A methionine on a short helix of orotate phosphoribosyltransferase from Flavobacteriales lies between the heavy and light chains of the starting antibody Fv. More methionines flank it, and nearby loops add a proline, a leucine and a lysine to the site.

Target sequence: MNLSRTTDVIKFKASTVYNYLNNPINYESILADEISEFSMIDAKSFAIKIGSLPKISLEHKSNALERSTSLKSKNEKLSFVFNFIVSEIDESSCNIEINFKGEFSSMMQMMIKPPMNKFLDAISKKVISIDFSK

Starting Fv: VH: QVQLVQSGAEVKKPGASVKVSCKASGYTFTKGVINWVRQAPGQGLEWIGWIFPHSGETKYNEKFKGRVTMTRDTSISTAYMELSRLRSDDTAVYYCATLVHLDTFFIDYWGQGTLVTVSS VL: DIQMTQSPSSLSASVGDRVTITCKASQNIKSALAWFQQKPGKAPKALIYSADTLQSGVPSRFSGSGSGTDFTLTISSLQPEDFATYYCQQNYGDIITFGQGTKLEIK

In silico complex, binder last:
């Protein structure tokens, strides 16, 4: 299953946005209104709760050359990844492509897809309101 | 208090059709998946198919493809399974069962069962 | 289709015995396996989900283990209410399949 959103214009330069995404604790602000729990596990991992889904532990990784970060599920029984890819528009603006990729049975995809689409819609709108300079 | 309440027992002749209903309560009907499973007397559990009430999408066991139709009415939180061209070996208890706990992704709660008897 | 093979088909045991039931999948299903208990005239009841996770309200004498193709349900100390038929079930593929069942009888 692959789901994707691209944000509207973010009025911050791409490097500033990437540096914000490269700090795992900042995902609390990014995900804030869509999760009921957020807690750091270690320097690069954190746990969240989305609606009725199981509590999810995520490992943060980054690729500076592509200006991308990822949040990969640490649960071997529920394998998925979020990708955040920062694309420069000009010297003072960018957008973020937010991807969700997971391997699920057809029945699991049916159950996950509606709430995940809602979640991705909400995040893609939230992220354009973040003050990335802080 | 998830509940799945099925329609009553039915007696049918070979060649007829049967439609079993399953009324759901205690959860959001459109967020669960309804499975249909049967059990012939003295036999094991046999999966027939599922329906996702949100979209109406279905998946059928190939054994029943062409004879089974699953539908739902979201306004009354009810799923239906219709089996056509009945044979004596379709005599079984038919269960609806739901996958309502997204944290588990497996069948969690079962209806009481509906006995369908097919005899000449 | 993913075939699920249970062993044994039936067994006799006494109260207090440790009982082991196995289930083998025809292909890798990771941990997408559940165990059900069924008593005569009743709908099945979920015991274990995701291979090893105990369903709420199920006694701790029940446990599940395994991943990939080989799975085990264990009852550590059999009680009178545990005499029933047990089924494994996979939900990894697009279709659901059950094992053929294991009838656990009082000796």
């Amino acid at each position: 299953m692959n789901l994707s959103r691209t944000t509207d214009v973010i009025k911050f330069k791409a490097s500033t946005v990437y540096n914000y995404l490269n700090n795992p604790i900042n995902y609390e602000s990014i995900l804030a209104d869509e999760i009921s729990e957020f807690s750091m596990i270690d320097a690069k991992s954190f746990a969240i709760k989305i609606g009725s889904l199981p509590k999810i532990s995520l490992e943060h990784k980054s690729n500076a050359l592509e200006r991308s970060t990822s949040l990969k599920s640490k649960n071997e029984k529920l394998s998925f990844v979020f990708n955040f890819i920062v694309s420069e528009i000009d010297e003072s603006s960018c957008n973020i492509e937010i991807n969700f990729k997971g391997e699920f049975s057809s029945m699991m995809q049916m159950m996950i897809k509606p709430p995940m689409n809602k979640f991705l819609d909400a995040i893609s709108k939230k992220v354009i309101s973040i003050d990335f300079s802080k | 208090q998830v509940q799945l309440v099925q329609s009553g027992a039915e007696v049918k002749k070979p060649g007829a059709s049967v439609k079993v209903s399953c009324k759901a309560s205690g959860y959001t009907f459109t967020k669960g998946v309804i499975n249909w499973v049967r059990q012939a007397p003295g036999q094991g559990l046999e999966w027939i198919g599922w329906i996702f009430p949100h979209s109406g999408e279905t998946k059928y066991n190939e054994k029943f493809k062409g004879r089974v139709t699953m539908t739902r009415d979201t306004s009354i939180s009810t799923a239906y399974m219709e089996l056509s061209r009945l044979r004596s070996d379709d005599t079984a208890v038919y269960y609806c069962a739901t996958l309502v706990h997204l944290d588990t992704f497996f069948i969690d709660y079962w209806g009481q069962g509906t006995l369908v008897t097919v005899s000449s | 289709d993913i075939q699920m093979t249970q062993s044994p088909s039936s067994l006799s045991a006494s109260v207090g015995d440790r009982v082991t039931i196995t289930c083998k999948a025809s292909q890798n299903i990771k941990s997408a396996l559940a165990w059900f208990q069924q008593k005569p005239g009743k709908a099945p009841k979920a015991l274990i989900y995701s291979a090893d996770t105990l369903q709420s309200g199920v006694p701790s004498r029940f446990s599940g283990s395994g991943s990939g193709t080989d799975f085990t349900l264990t009852i550590s100390s059999l009680q009178p209410e545990d005499f029933a038929t047990y089924y494994c079930q996979q939900n990894y593929g697009d279709i659901i399949t059950f094992g053929q069942g294991t009838k656990l009888e009082i000796k």

All structures are computed, and so is each verdict on whether a substitution helps, harms or leaves binding unchanged; nothing is measured. Numbering runs sequentially along each chain and follows no antibody scheme.

That methionine, target M107, initially touches heavy-chain V33, W50 and L99 and light-chain I96. The heavy chain also covers target P54, L78, M108, M110 and M111. Light-chain D52 forms a salt bridge with target K77, as does light-chain K30 with target E103. Each mutant is made from the best design so far, the incumbent, and compared with it.

The first mutant, V to I at heavy-chain position 33 with L to F at 102, scores level with the starting design and is set aside. I33 keeps the contacts with target M107 and M111, while F102 reaches beyond M111 to L53 and I112. The wider hydrophobic contact brings no net predicted gain.

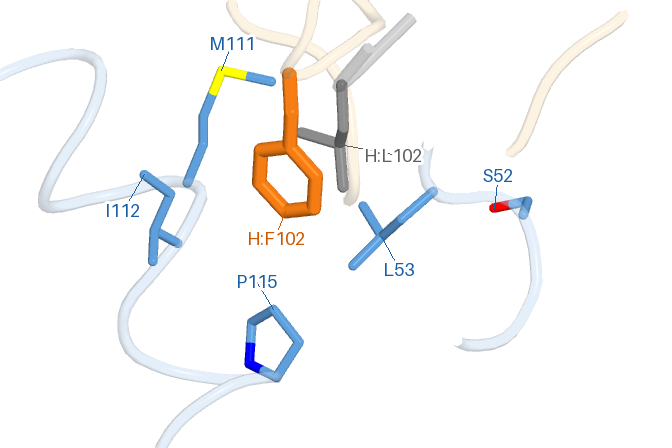
L to F at heavy-chain position 102, with the old side chain gray, the new one orange and target S52, L53, M111, I112 and P115 blue. These views use one predicted model apiece and draw its polar contacts as dashes; the discussion ignores those that don't recur across predictions.

Combining E to V at heavy-chain position 57, L to F at heavy-chain 99 and D to S at light-chain 94 scores below the incumbent. The original residues touch the target helix at M110, M107/M111 and S106, respectively. The mutant cannot be placed reliably, so crowding by the rigid ring at 99 is only a possibility.

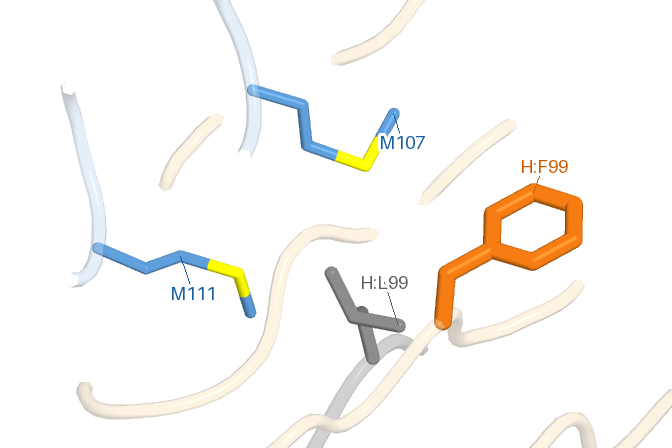
L to F at heavy-chain position 99, beside target M107 and M111.

With D to V at heavy-chain position 103, D to S at light-chain 52 and D to Q at light-chain 94, the Fv scores below the incumbent. The aspartates meet target P54, K77 and S106, respectively, but their replacements have no dependable geometry. Removing the charge that pairs with K77 may contribute.

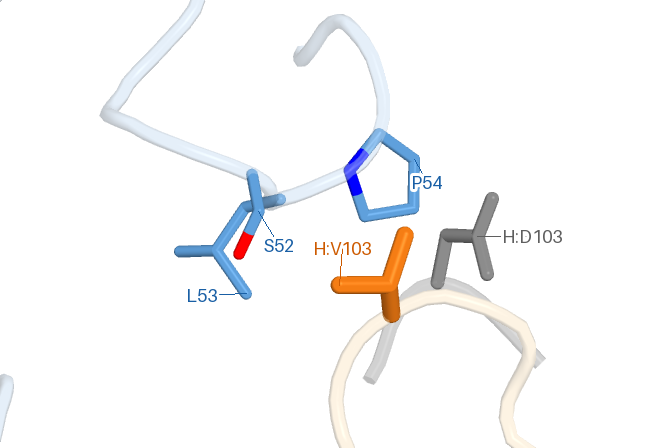
D to V at heavy-chain position 103, near target S52, L53 and P54.

E to D at heavy-chain position 57, D to R at heavy-chain 103 and S to Y at light-chain 31 together score about the same as the incumbent, which stays. The shorter D57 loses target M110, and R103 only grazes the loop around P54, whereas Y31 extends the K77 contact to E76. Gains and losses may cancel.

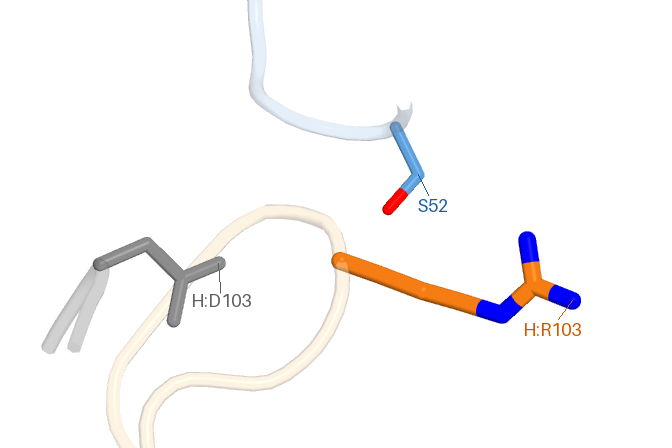
D to R at heavy-chain position 103 near target S52, with the old binder laid onto the new pose.

Alone, S to Q at light-chain position 31 scores on a par with the incumbent and is not kept. Glutamine makes less contact with target K77 than serine does, perhaps offset by a new hydrogen bond from light-chain T53 to that lysine.

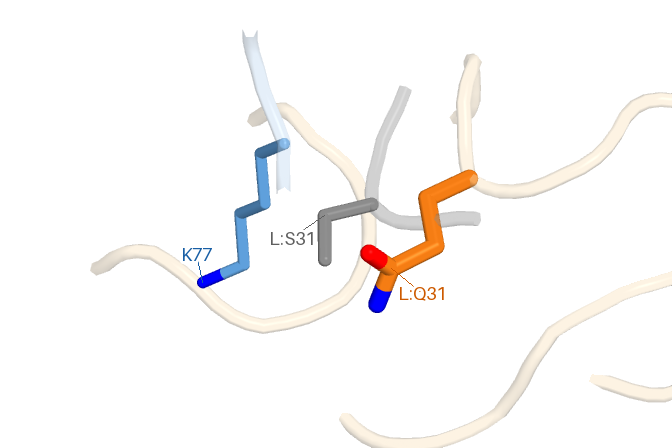
S to Q at light-chain position 31, beside target K77.

K to D at heavy-chain position 31 scores above the incumbent and is carried forward. Both side chains merely brush target M111, and the aspartate also brushes S52. The charge reversal may matter, but these faint contacts do not explain the gain.

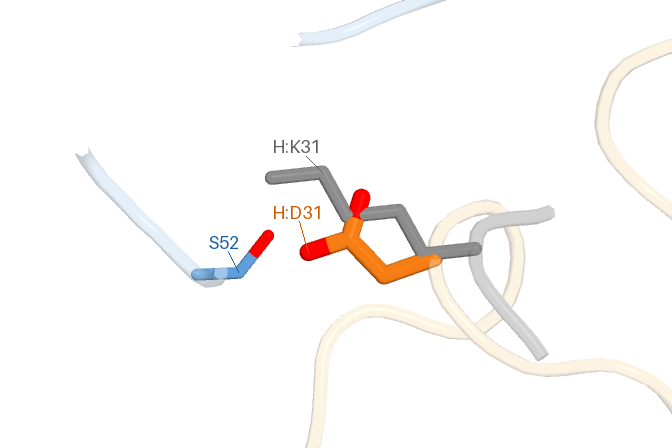
K to D at heavy-chain position 31, near target S52.

A mutant pairing F to Q at heavy-chain position 52 with L to F at 102 scores below the incumbent. F52 lies against target M110, M111 and P114; glutamine retains only M110, adding a hydrogen bond to its backbone. F102 keeps target L53 but trades M111 for I56 and I112, and heavy-chain V33 loses M107. The hydrogen bond seems a poor exchange for nonpolar cover of the helix, although neither substitution is isolated.

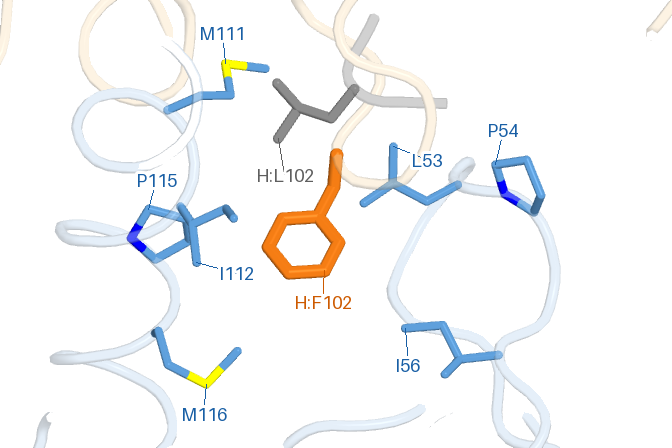
L to F at heavy-chain position 102, among target residues including L53, I56, M111 and I112.

The single substitution V to P at heavy-chain position 33 scores below the incumbent. Valine rests on target M107 and M111, while the mutant yields no trustworthy complex. Proline lacks a backbone NH and may distort a loop that needs a close fit.

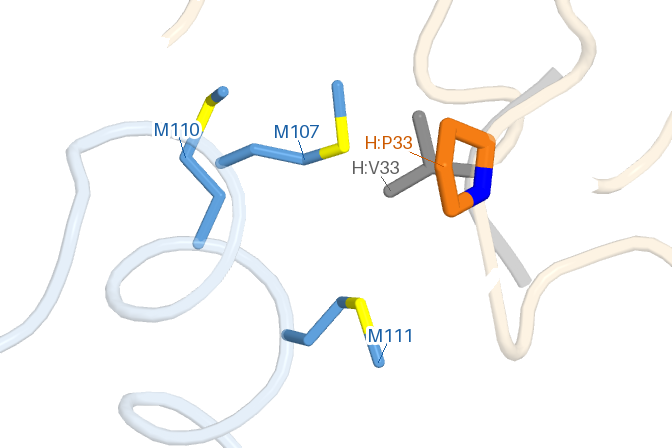
V to P at heavy-chain position 33, with target M107, M110 and M111.

Together, L to H at heavy-chain position 102, F to M at heavy-chain 105 and D to T at light-chain 94 score far below the incumbent. In the incumbent, L102 contacts target L53 and M111, F105 contacts L78, M108 and I112, and D94 hydrogen-bonds to S106. The new arrangement is uncertain, but a polar histidine and a flexible methionine plausibly fill this greasy surface less well.

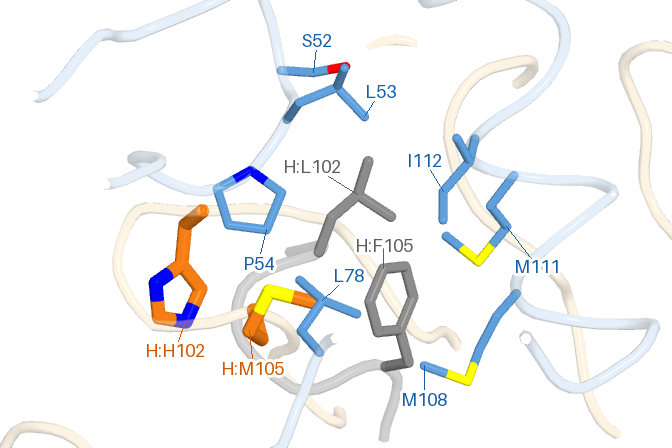
F to M at heavy-chain position 105 and L to H at 102, laid onto the earlier pose near target L53, L78, M108, M111 and I112.

When V to W at heavy-chain position 33 accompanies D to S at light-chain 94, the mutant scores far below the incumbent. No reliable model shows what becomes of the contacts with target M107, M111 and S106. Tryptophan may be too large for the valine's space, though the serine could share responsibility.

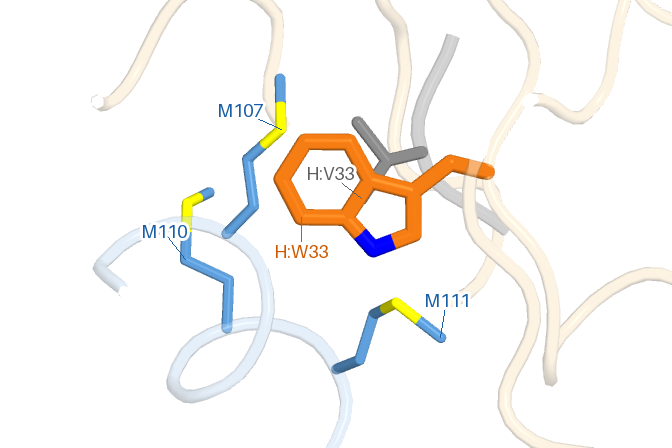
V to W at heavy-chain position 33, with target M107, M110 and M111.

F to I at heavy-chain position 52, with Y to N at light-chain 92, scores below the incumbent. F52 spans target M110, M111 and P114, whereas Y92 only skims S105. Losing the heavy-chain ring is thus the likelier cause, but the mutant's placement is too doubtful to confirm it.

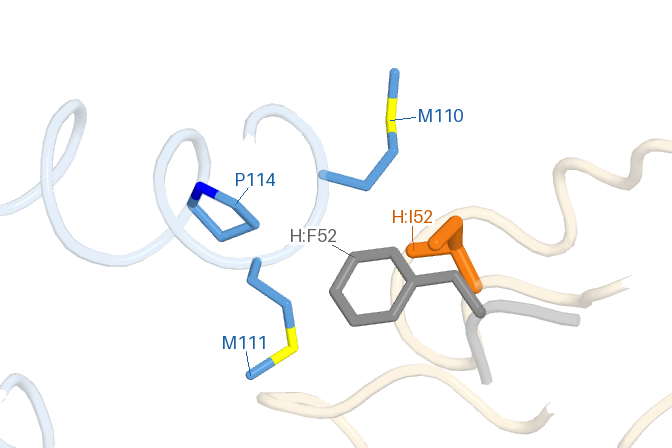
F to I at heavy-chain position 52, beside target M110, M111 and P114.

A mutant carrying D to E at heavy-chain position 103, S to Y at light-chain 31 and T to D at light-chain 53 scores above the incumbent and replaces it. Marginal contacts become firmer: the longer glutamate leans on target P54, Y31 lies against E76 and K77, and D53 forms a salt bridge with K77. Light-chain I96 loses target M107. Since Y31 also appears in an earlier neutral mutant, the added charge pair is an attractive but unproven explanation.

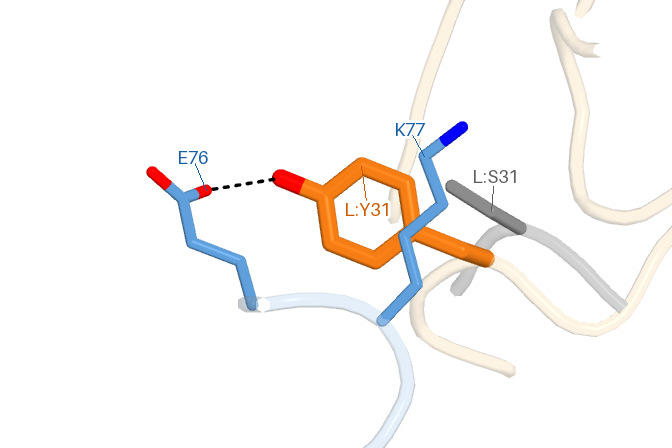
S to Y at light-chain position 31, beside target E76 and K77.

In the heavy chain, G to Y at position 32, E to N at 57 and D to E at 108 score above the incumbent, and all are retained. Tyrosine packs against target M111, which glycine hardly reaches. N57 preserves the contact with target M110, and neither acid at 108 steadily touches the target. Extra cover of M111 may account for the gain, which comes although light-chain D94 loses its hydrogen bond to target S106.

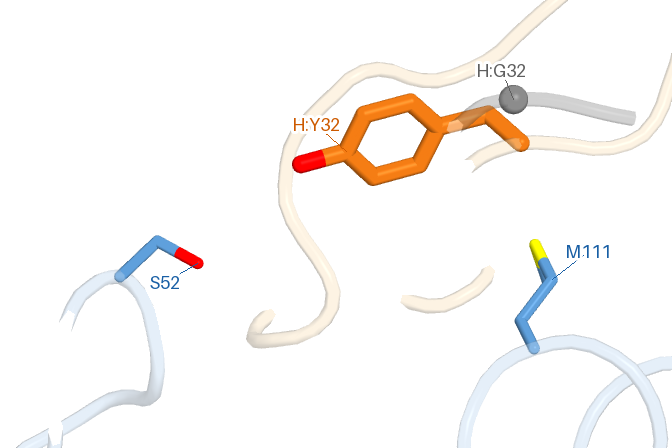
G to Y at heavy-chain position 32, with target S52 and M111.

By itself, V to L at heavy-chain position 33 scores below the incumbent. Leucine still meets target M107 and M111, and heavy-chain E103 gains target L78, but heavy-chain Y32 loses M111. The longer side chain appears to disturb its neighbour's fit.

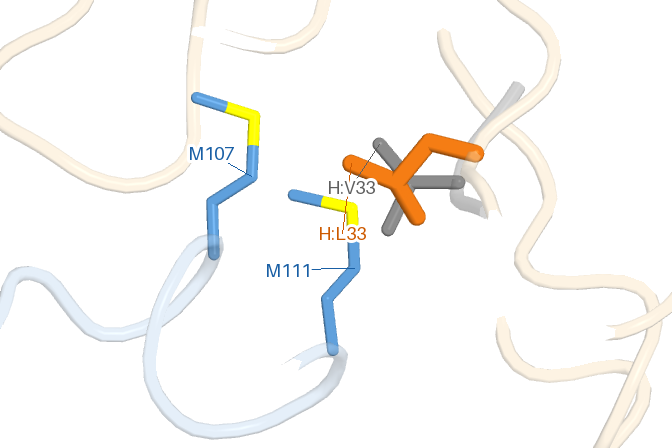
V to L at heavy-chain position 33, beside target M107 and M111.

D to Y at heavy-chain position 31 plus S to Q at light-chain 50 roughly ties with the incumbent, and neither is adopted. The tyrosine exchanges a glancing contact with target M111 for packing against S52. Q50 keeps the backbone hydrogen bond to target K77 and also lies along it, while heavy-chain L102 gains target P54. These additions produce no evident advantage.

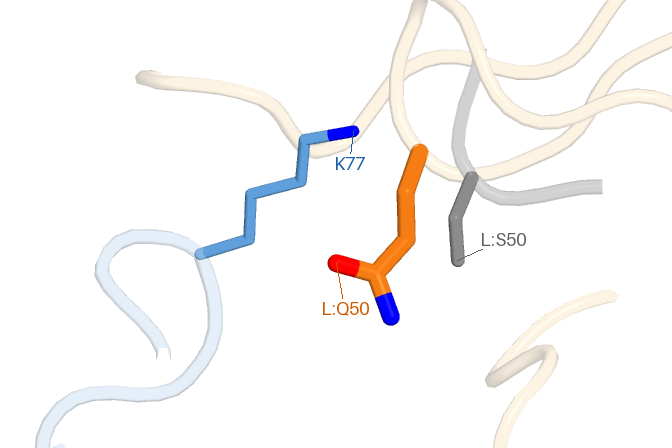
S to Q at light-chain position 50, beside target K77.

With F to V at heavy-chain position 106 and I to M at 107, the mutant scores above the incumbent and succeeds it. Neither position holds a steady target contact before or after. However, heavy-chain F105 gains target M111, and light-chain D94 regains its hydrogen bond to target S106, suggesting an indirect adjustment of the loops.

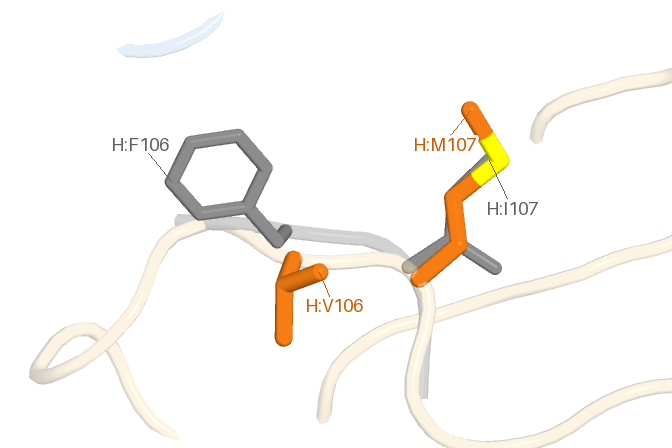
F to V at heavy-chain position 106 and I to M at 107, with no target residue near enough to draw.

Y to Q at heavy-chain position 32, H to R at heavy-chain 54 and D to N at light-chain 94 jointly score far below the incumbent. R54 improves contact with target P114, but Q32 scarcely reaches M111, N94 lacks the aspartate's hydrogen bonding to S106, and heavy-chain N57 loses M110. Losing aromatic cover and a charged hydrogen-bond acceptor probably outweighs what arginine adds.

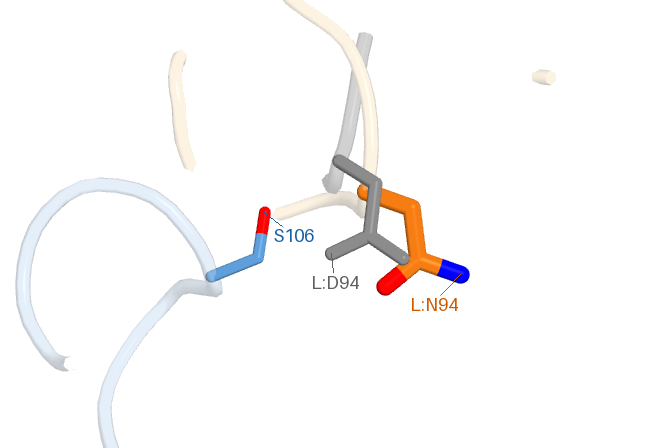
D to N at light-chain position 94, beside target S106.

The best design overall is the mutant that introduces heavy-chain V106 and M107. It inherits heavy-chain D31, Y32, N57, E103 and E108 and light-chain Y31 and D53. It scores far above the starting Fv, and its interface is predicted with moderate confidence.

Final Fv: VH: QVQLVQSGAEVKKPGASVKVSCKASGYTFTDYVINWVRQAPGQGLEWIGWIFPHSGNTKYNEKFKGRVTMTRDTSISTAYMELSRLRSDDTAVYYCATLVHLETFVMEYWGQGTLVTVSS VL: DIQMTQSPSSLSASVGDRVTITCKASQNIKYALAWFQQKPGKAPKALIYSADDLQSGVPSRFSGSGSGTDFTLTISSLQPEDFATYYCQQNYGDIITFGQGTKLEIK

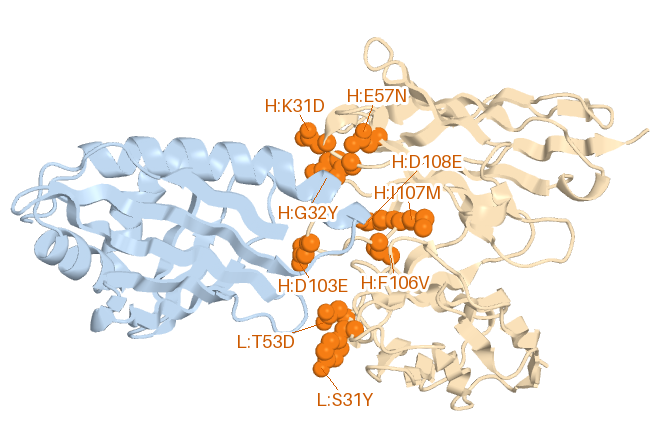
The whole final complex, with the target pale blue, the binder pale orange and side chains that differ from the start as orange spheres.

The predictions favor a fitted hydrophobic surface around target M107, M110 and M111 and their neighbours: aromatics at heavy-chain positions 32, 50, 52 and 105, leucines at 99 and 102, and a compact, beta-branched residue at 33. Valine suits that position and isoleucine is tolerated in combination, whereas proline, leucine and probably tryptophan are disfavored. Heavy-chain D31 and the V106/M107 pair are also favored despite little or no direct contact.

On the polar side, the predictions favor light-chain aspartates at 52 and 53 and tyrosine at 31 around target K77, with light-chain K30 left paired to target E103 and D94 facing target S106. Every mutant that replaces D94 scores below its incumbent, though none tests it alone. Polar replacements for the heavy-chain residues covering the methionines look best avoided, again on evidence from combined substitutions, and extra contact alone does not ensure stronger predicted binding.